# Mutating a nanobody against a cystatin domain

The target is a cystatin domain-containing protein from Durocryptodira, possibly just one domain of it.

Target sequence: MSSMGGWSETLDATRKVQVIADEVKPQLEEKDKKPYPVFVAIKYRSQMVAGTNYLIKVSVSNSNDECVHLKVFQSLPHEKKGPSLTSYETGKTKNDPLEPF

Starting nanobody, numbered sequentially along the chain: QVQLVETGGGLVQAGGSLRLSCAASGNTSSILNSGWFRQAPGKQRELVAAITSGGSTNYADSVKGRFTISRDNTKGSVYLQMNSLKPEDTAVYYCAARAKSYEDAPIYYWGRGTQVTVSS

All structures and binding changes here are computed, and none has been measured in the lab.

1. What happens with Gly35 to Met in the nanobody's CDR1 and Ser101 to Gln in its CDR3? Prediction: the pair is strongly deleterious. In the parent (the best design so far), Gly35 grazes target Met48 and Ser101 grazes target Thr14. The variant cannot be placed on the target with confidence. A long side chain may not fit where glycine sat, though either mutation could be responsible.

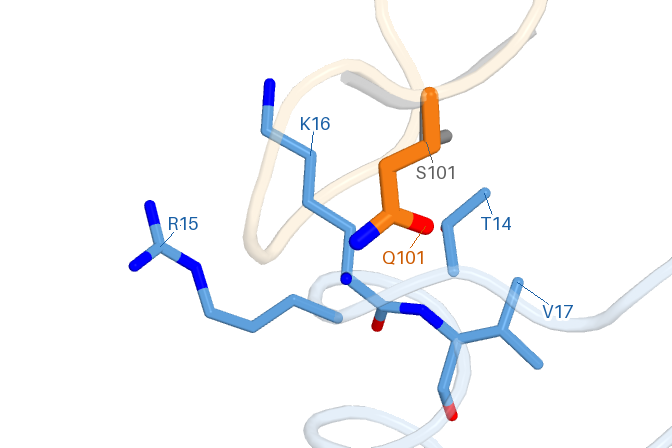
Ser101 to Gln, laid onto the parent's pose near target Thr14, Arg15, Lys16 and Val17, with the old side chain gray, the new one orange and the target blue. Throughout, dashed lines are the polar contacts of just the one model drawn; the text follows the consensus of the predictions, so the two can differ.

2. How do Glu103 to Asp and Ala105 to Tyr, both in CDR3, fare? Prediction: the effect is about neutral, and the parent stays. Before and after, residue 103 only brushes target Arg15, and residue 105 target Lys16. Neither the shorter acid nor the aromatic ring finds a firmer contact.

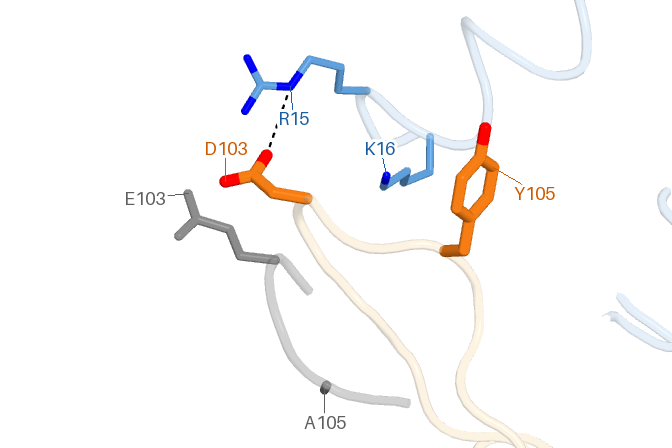
Ala105 to Tyr and Glu103 to Asp near target Arg15 and Lys16, with the parent laid onto the new pose.

3. What about Tyr59 to Ser in CDR2 with Arg98 to Phe in CDR3? Prediction: this variant is strongly beneficial and becomes the parent. Arg98 lay against target Thr52 and hydrogen-bonded to target Tyr54. Phe98 gives up the bond but rests on both residues and on target Ser46, suggesting that this strand surface prefers a nonpolar partner. Ser59 adds only a faint touch on target Met1, where tyrosine had no steady contact, but its share of the gain cannot be separated.

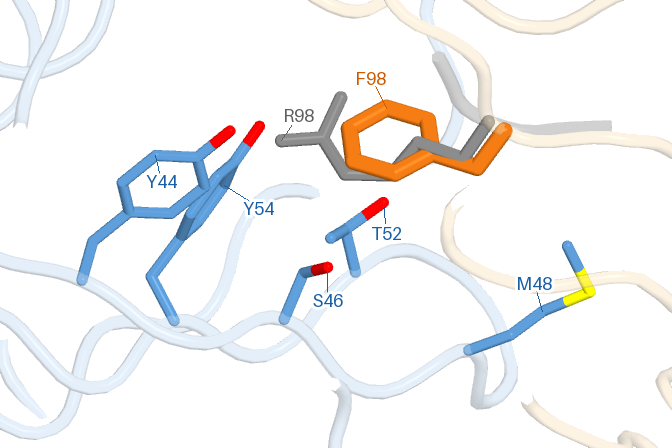
Arg98 to Phe beside target Tyr44, Ser46, Met48, Thr52 and Tyr54.

4. What does Ser56 to Ala do in CDR2? Prediction: it is strongly deleterious. The serine hydrogen-bonds to the backbone of target Gly6, whereas alanine merely skims Gly6 and Trp7. Nanobody Leu32 also loses target Tyr44, and Phe37 loses target Leu76. Since only a hydroxyl is removed, that bond probably helps anchor the target's N-terminal loop.

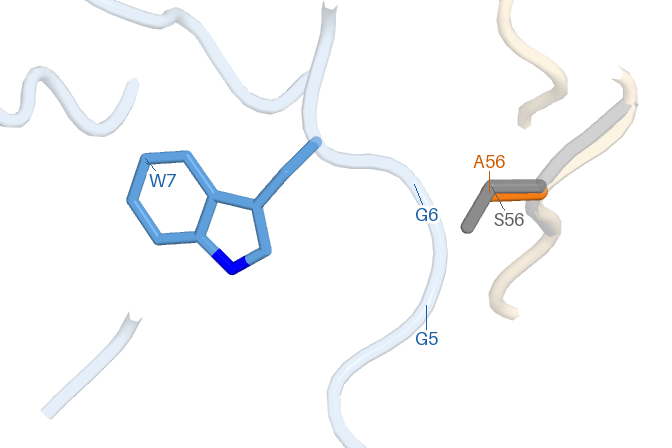
Ser56 to Ala beside target Gly5, Gly6 and Trp7.

5. Does Ala105 to Glu in CDR3 change anything? Prediction: the mutation is beneficial and is carried forward. Both side chains lie against target Lys16, so the contacts alone do not explain the gain. A negative charge plausibly suits the neighborhood of target Arg15 and Lys16, which would also fit the lack of gain in the Tyr105 variant.

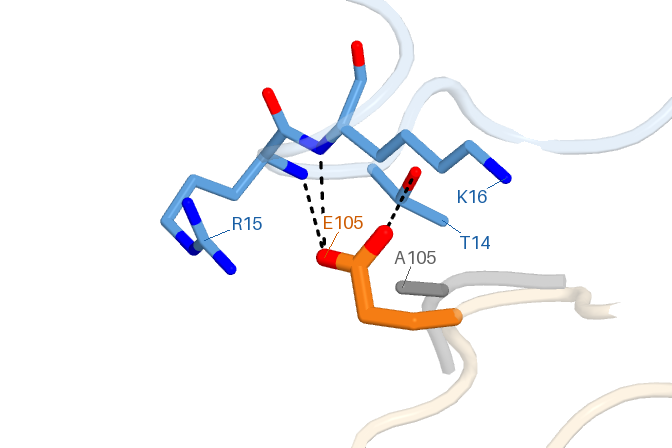
Ala105 to Glu near target Thr14, Arg15 and Lys16.

6. What follows from Asn58 to Ala in CDR2 plus Ala96 to Tyr in CDR3? Prediction: a strongly deleterious result. In the parent, Asn58 contacts target Gly5 and hydrogen-bonds to the backbone of target Met48, which Ala96 lightly touches. No reliable binding arrangement emerges for the variant. Losing the amide, crowding Met48 with a ring, or both could account for this.

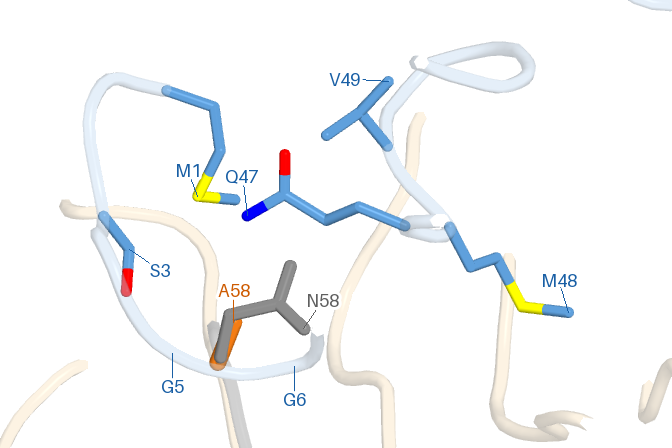
Asn58 to Ala, laid onto the parent's pose near target Gly5, Gly6, Gln47, Met48 and Val49.

7. How does Thr52 to Ser in CDR2 combine with Phe98 to Ile in CDR3? Prediction: the combination is beneficial, making this the new parent. Ser52 keeps threonine's contacts with target Gly6 and Trp7, drops target Ser8 and adds a hydrogen bond to the Trp7 backbone. Ile98 keeps target Thr52 and trades Ser46 and Tyr54 for Met48. Nanobody Ala96, Pro106 and Tyr108 gain contacts with target Met48, Tyr44 and Gly51 respectively, although Tyr108 loses its bond to target Thr52. The smaller side chains may let the surfaces settle closer.

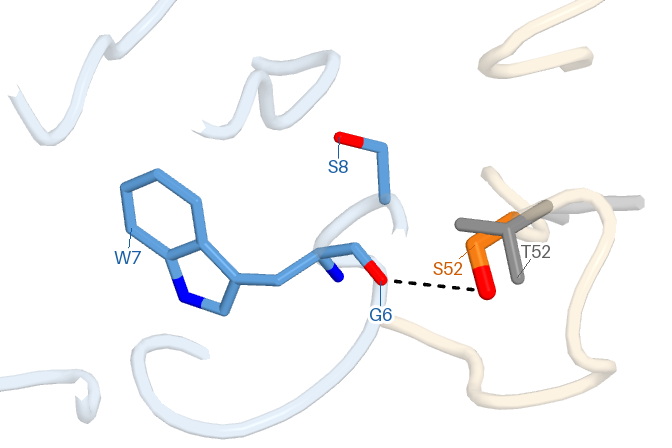
Thr52 to Ser beside target Gly6, Trp7 and Ser8.

8. What comes of Gly35 to Arg in CDR1 and Ala96 to Ile in CDR3? Prediction: together they are strongly deleterious. Both parent residues are tiny and face target Met48, glycine loosely and alanine snugly. With both enlarged, the complex has no dependable structure, perhaps because the methionine needs the space they leave.

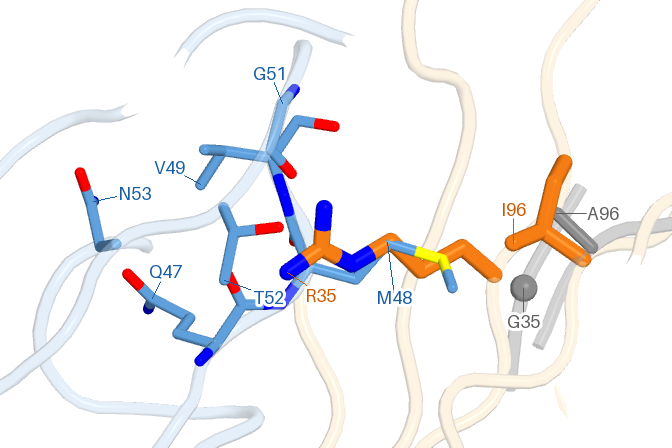
Gly35 to Arg and Ala96 to Ile, laid onto the parent's pose near target Gln47, Met48, Val49 and Thr52.

9. And Ser52 to Thr with Asn58 to Asp, both in CDR2? Prediction: the variant is deleterious. Threonine still meets target Gly6 and Trp7 but lacks the bond to the Trp7 backbone. Asp58 keeps target Gly5 while losing Ser2 and the bond to the Met48 backbone. Unlike asparagine, a charged aspartate cannot donate a hydrogen bond to a backbone carbonyl, which may explain that loss.

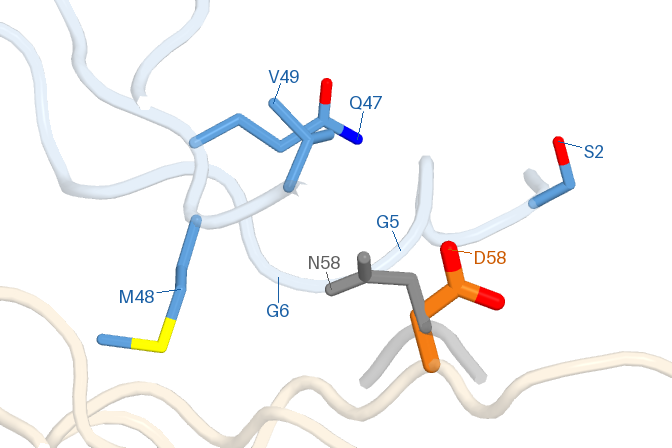
Asn58 to Asp near target Ser2, Gly5, Gly6 and Met48.

10. What is the effect of Gly35 to Pro in CDR1 and Glu105 to Asn in CDR3? Prediction: strongly deleterious. In the current parent, Glu105 hydrogen-bonds to target Thr14 and the backbone of Arg15 and Lys16, while Gly35 just reaches target Met48. The variant's placement is too uncertain to read contacts from. Asparagine is shorter and uncharged, and proline could distort the nanobody's backbone, so either may contribute.

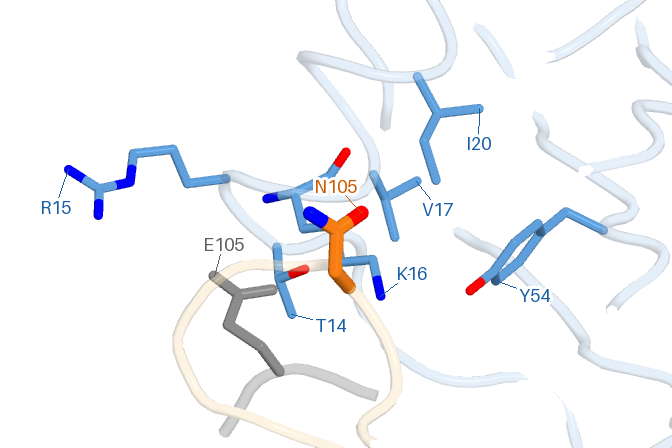
Glu105 to Asn, laid onto the parent's pose near target Thr14, Arg15, Lys16 and Val17.

11. How about Asn33 to Gln in CDR1 with Glu105 to Ala in CDR3? Prediction: this pairing is strongly deleterious. Gln33 preserves the hydrogen bonds to target Gly6 and Ser46, though its packing shifts from Ser46 to Gln47. Ala105 still touches target Lys16 but loses glutamate's bonds, and the backbone bonds from nanobody Ser52 to target Trp7 and from Pro106 to target Lys16 also go. Removing the acid likely matters, given variant 5, but the longer amide may add to the cost.

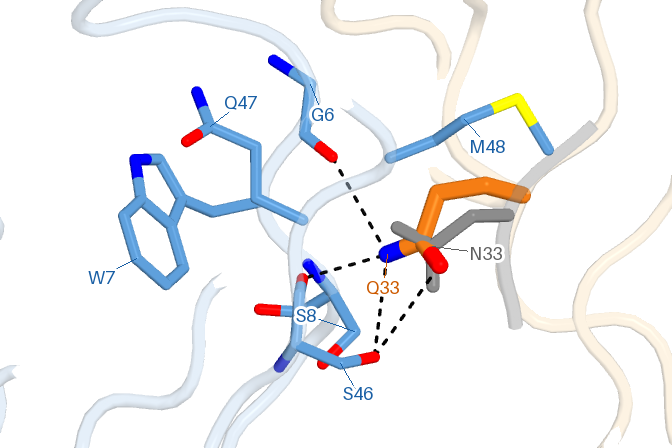
Asn33 to Gln near target Gly6, Ser46, Gln47 and Met48.

12. What do Asn33 to Glu in CDR1 and Ala50 to Leu in CDR2 do? Prediction: they are strongly deleterious. In the parent, both positions contact target Met48, and Asn33 bonds to target Gly6 and Ser46. The variant docks differently, with Glu33 bonding to target Ser3 and the Met4 backbone, and Leu50 against Met4. Added charge or bulk may be incompatible with the original fit.

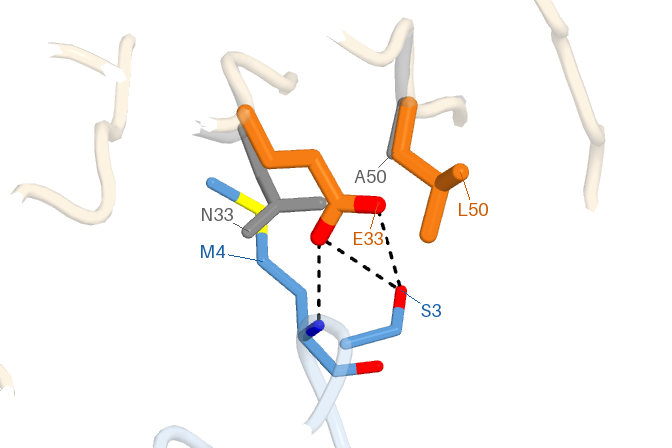
Asn33 to Glu and Ala50 to Leu near target Ser3 and Met4, with the parent laid onto the new pose.

13. What about the CDR3 mutations Asp104 to Glu and Ile107 to Leu? Prediction: their joint effect is deleterious. Residue 104 moves its slight contact from target Thr14 to Lys16, and Leu107 presses on Lys16 more than isoleucine did. Between them, Glu105 gains a bond through its own backbone but loses its packing on Lys16 and its side-chain bonds to Thr14 and the Lys16 backbone. These conservative swaps seem to unseat a useful neighbor.

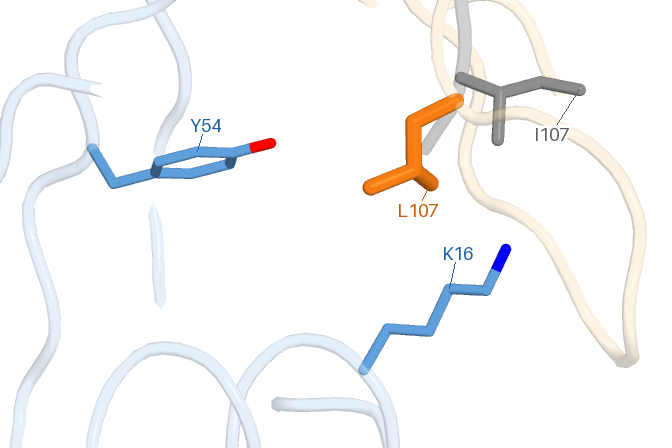
Ile107 to Leu near target Lys16 and Tyr54.

14. How do Thr57 to Asp in CDR2 and Ala96 to Asp in CDR3 turn out? Prediction: the outcome is strongly deleterious. Thr57 only skirts target Gly5 and Gly6, while Ala96 sits against target Met48. With the aspartates, no convincing complex forms. Burying a charge beside methionine is a likely cost, although Asp57 is not tested alone.

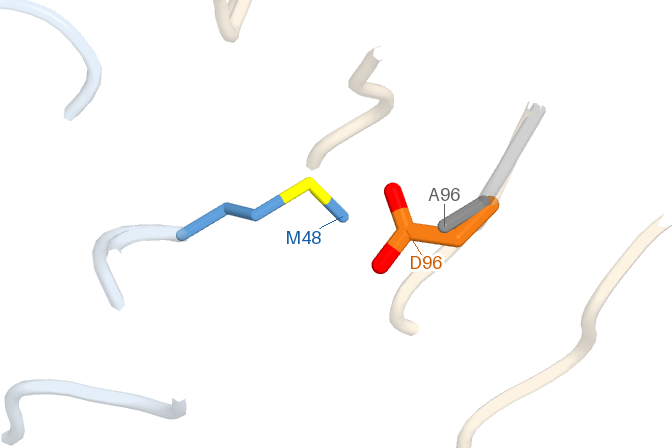
Ala96 to Asp, laid onto the parent's pose beside target Met48.

15. What happens with Ser53 to Trp in CDR2? Prediction: this mutation is strongly deleterious. Neither residue makes steady contact with the target, yet the nanobody binds in a different orientation. Direct contacts offer no explanation, though the large ring might reshape the loop carrying Ser52 and Ser56.

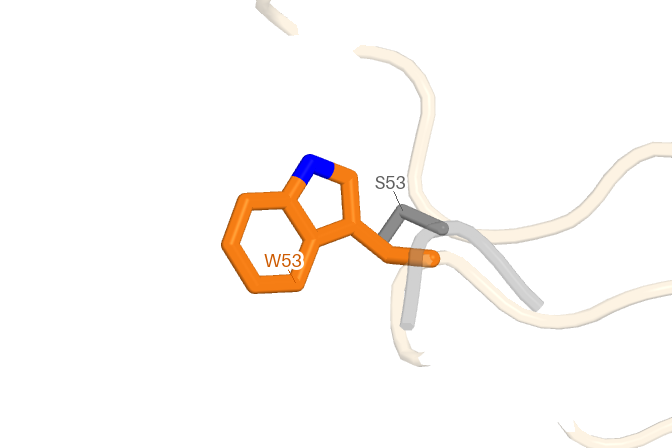
Ser53 to Trp, with the parent laid onto the new pose and no target residue close enough to draw.

16. What results from Gly35 to Ser in CDR1 and Ile98 to Gln in CDR3? Prediction: the two are strongly deleterious. Ser35 leans on target Met48 more than glycine did, and Gln98 keeps Met48 while hydrogen-bonding to target Ser46 and Thr52. However, nanobody Phe37 loses Met48 and Asn33 loses its bond to target Gly6. New polar contacts apparently do not make up for disturbing the fit around the methionine.

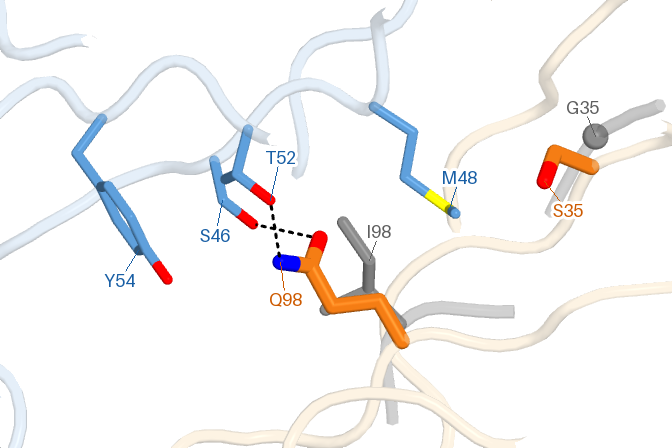
Ile98 to Gln and Gly35 to Ser near target Ser46, Met48, Thr52 and Tyr54.

17. How does Ser34 to Lys in CDR1 fare alongside Tyr108 to Leu in CDR3? Prediction: it is a deleterious combination. Residue 34 stays marginal to target Met48 either way. Tyr108 covered target Met48, Gly51 and Leu76 and bonded to the Gly51 backbone, while leucine hardly reaches Met48 and Leu76. The missing ring and hydroxyl are the likelier cause.

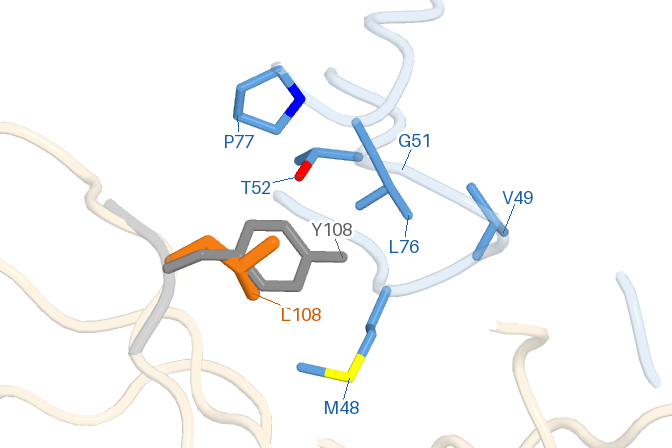
Tyr108 to Leu near target Met48, Gly51, Leu76 and Pro77.

18. What about Ser52 to Tyr in CDR2 with Pro106 to Leu in CDR3? Prediction: the change is strongly deleterious. Tyr52 spreads onto target Ser8 and Gln47, bonding to the backbone of Met48 instead of Trp7. Leu106 swaps target Tyr44 for Tyr54 and loses proline's backbone bond to target Lys16. Nanobody Asn33 also loses its bonds to the backbone of target Gly6 and Ser46, perhaps displaced by the tyrosine.

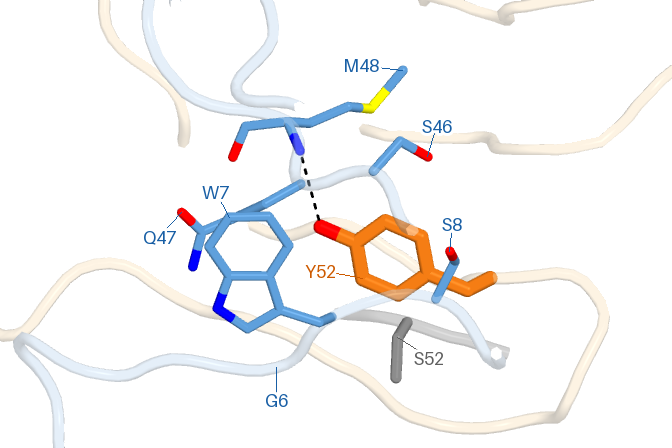
Ser52 to Tyr near target Gly6, Trp7, Ser8, Gln47 and Met48.

The best design overall is variant 7, which carries Thr52 to Ser, Tyr59 to Ser, Arg98 to Ile and Ala105 to Glu. Its modelled interface is confident, and it is predicted to be a large improvement on the start.

Final sequence: QVQLVETGGGLVQAGGSLRLSCAASGNTSSILNSGWFRQAPGKQRELVAAISSGGSTNSADSVKGRFTISRDNTKGSVYLQMNSLKPEDTAVYYCAAIAKSYEDEPIYYWGRGTQVTVSS

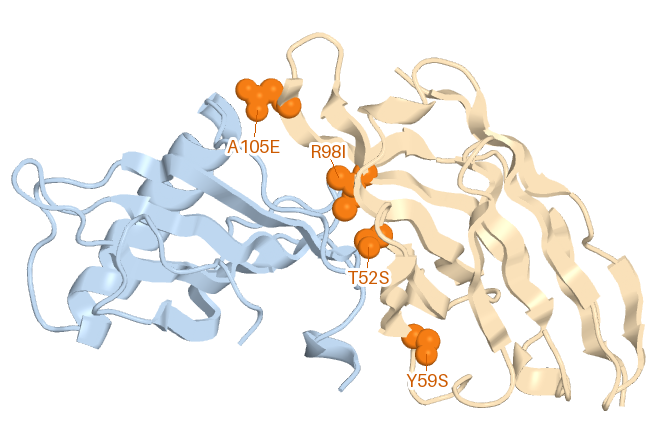
The final complex, with the target pale blue, the nanobody pale orange and side chains that differ from the start as orange spheres.

What does this target want? The predictions favor a close, mostly nonpolar fit around its Met48 and neighboring Val49 and Leu76. The nanobody supplies this with Phe37, Leu47, Ile98, Tyr108 and Trp110, plus small residues at 35, 50 and 96. They also favor short, uncharged polar side chains that bond to the target's backbone: Asn33, Ser52 and Ser56 at Gly6 and Trp7, and Asn58 at Met48. Near target Thr14, Arg15 and Lys16, the preference is for glutamate at nanobody position 105, with its CDR3 neighbors left undisturbed.

The predictions argue against bulk or charge around target Met48, a large ring at nanobody position 53 and removal of the Ser56 hydroxyl. Most other preferences rest on paired mutations, so they are less certain position by position. Throughout, a new contact is a poor guide if it comes at the expense of the existing packing and backbone bonds.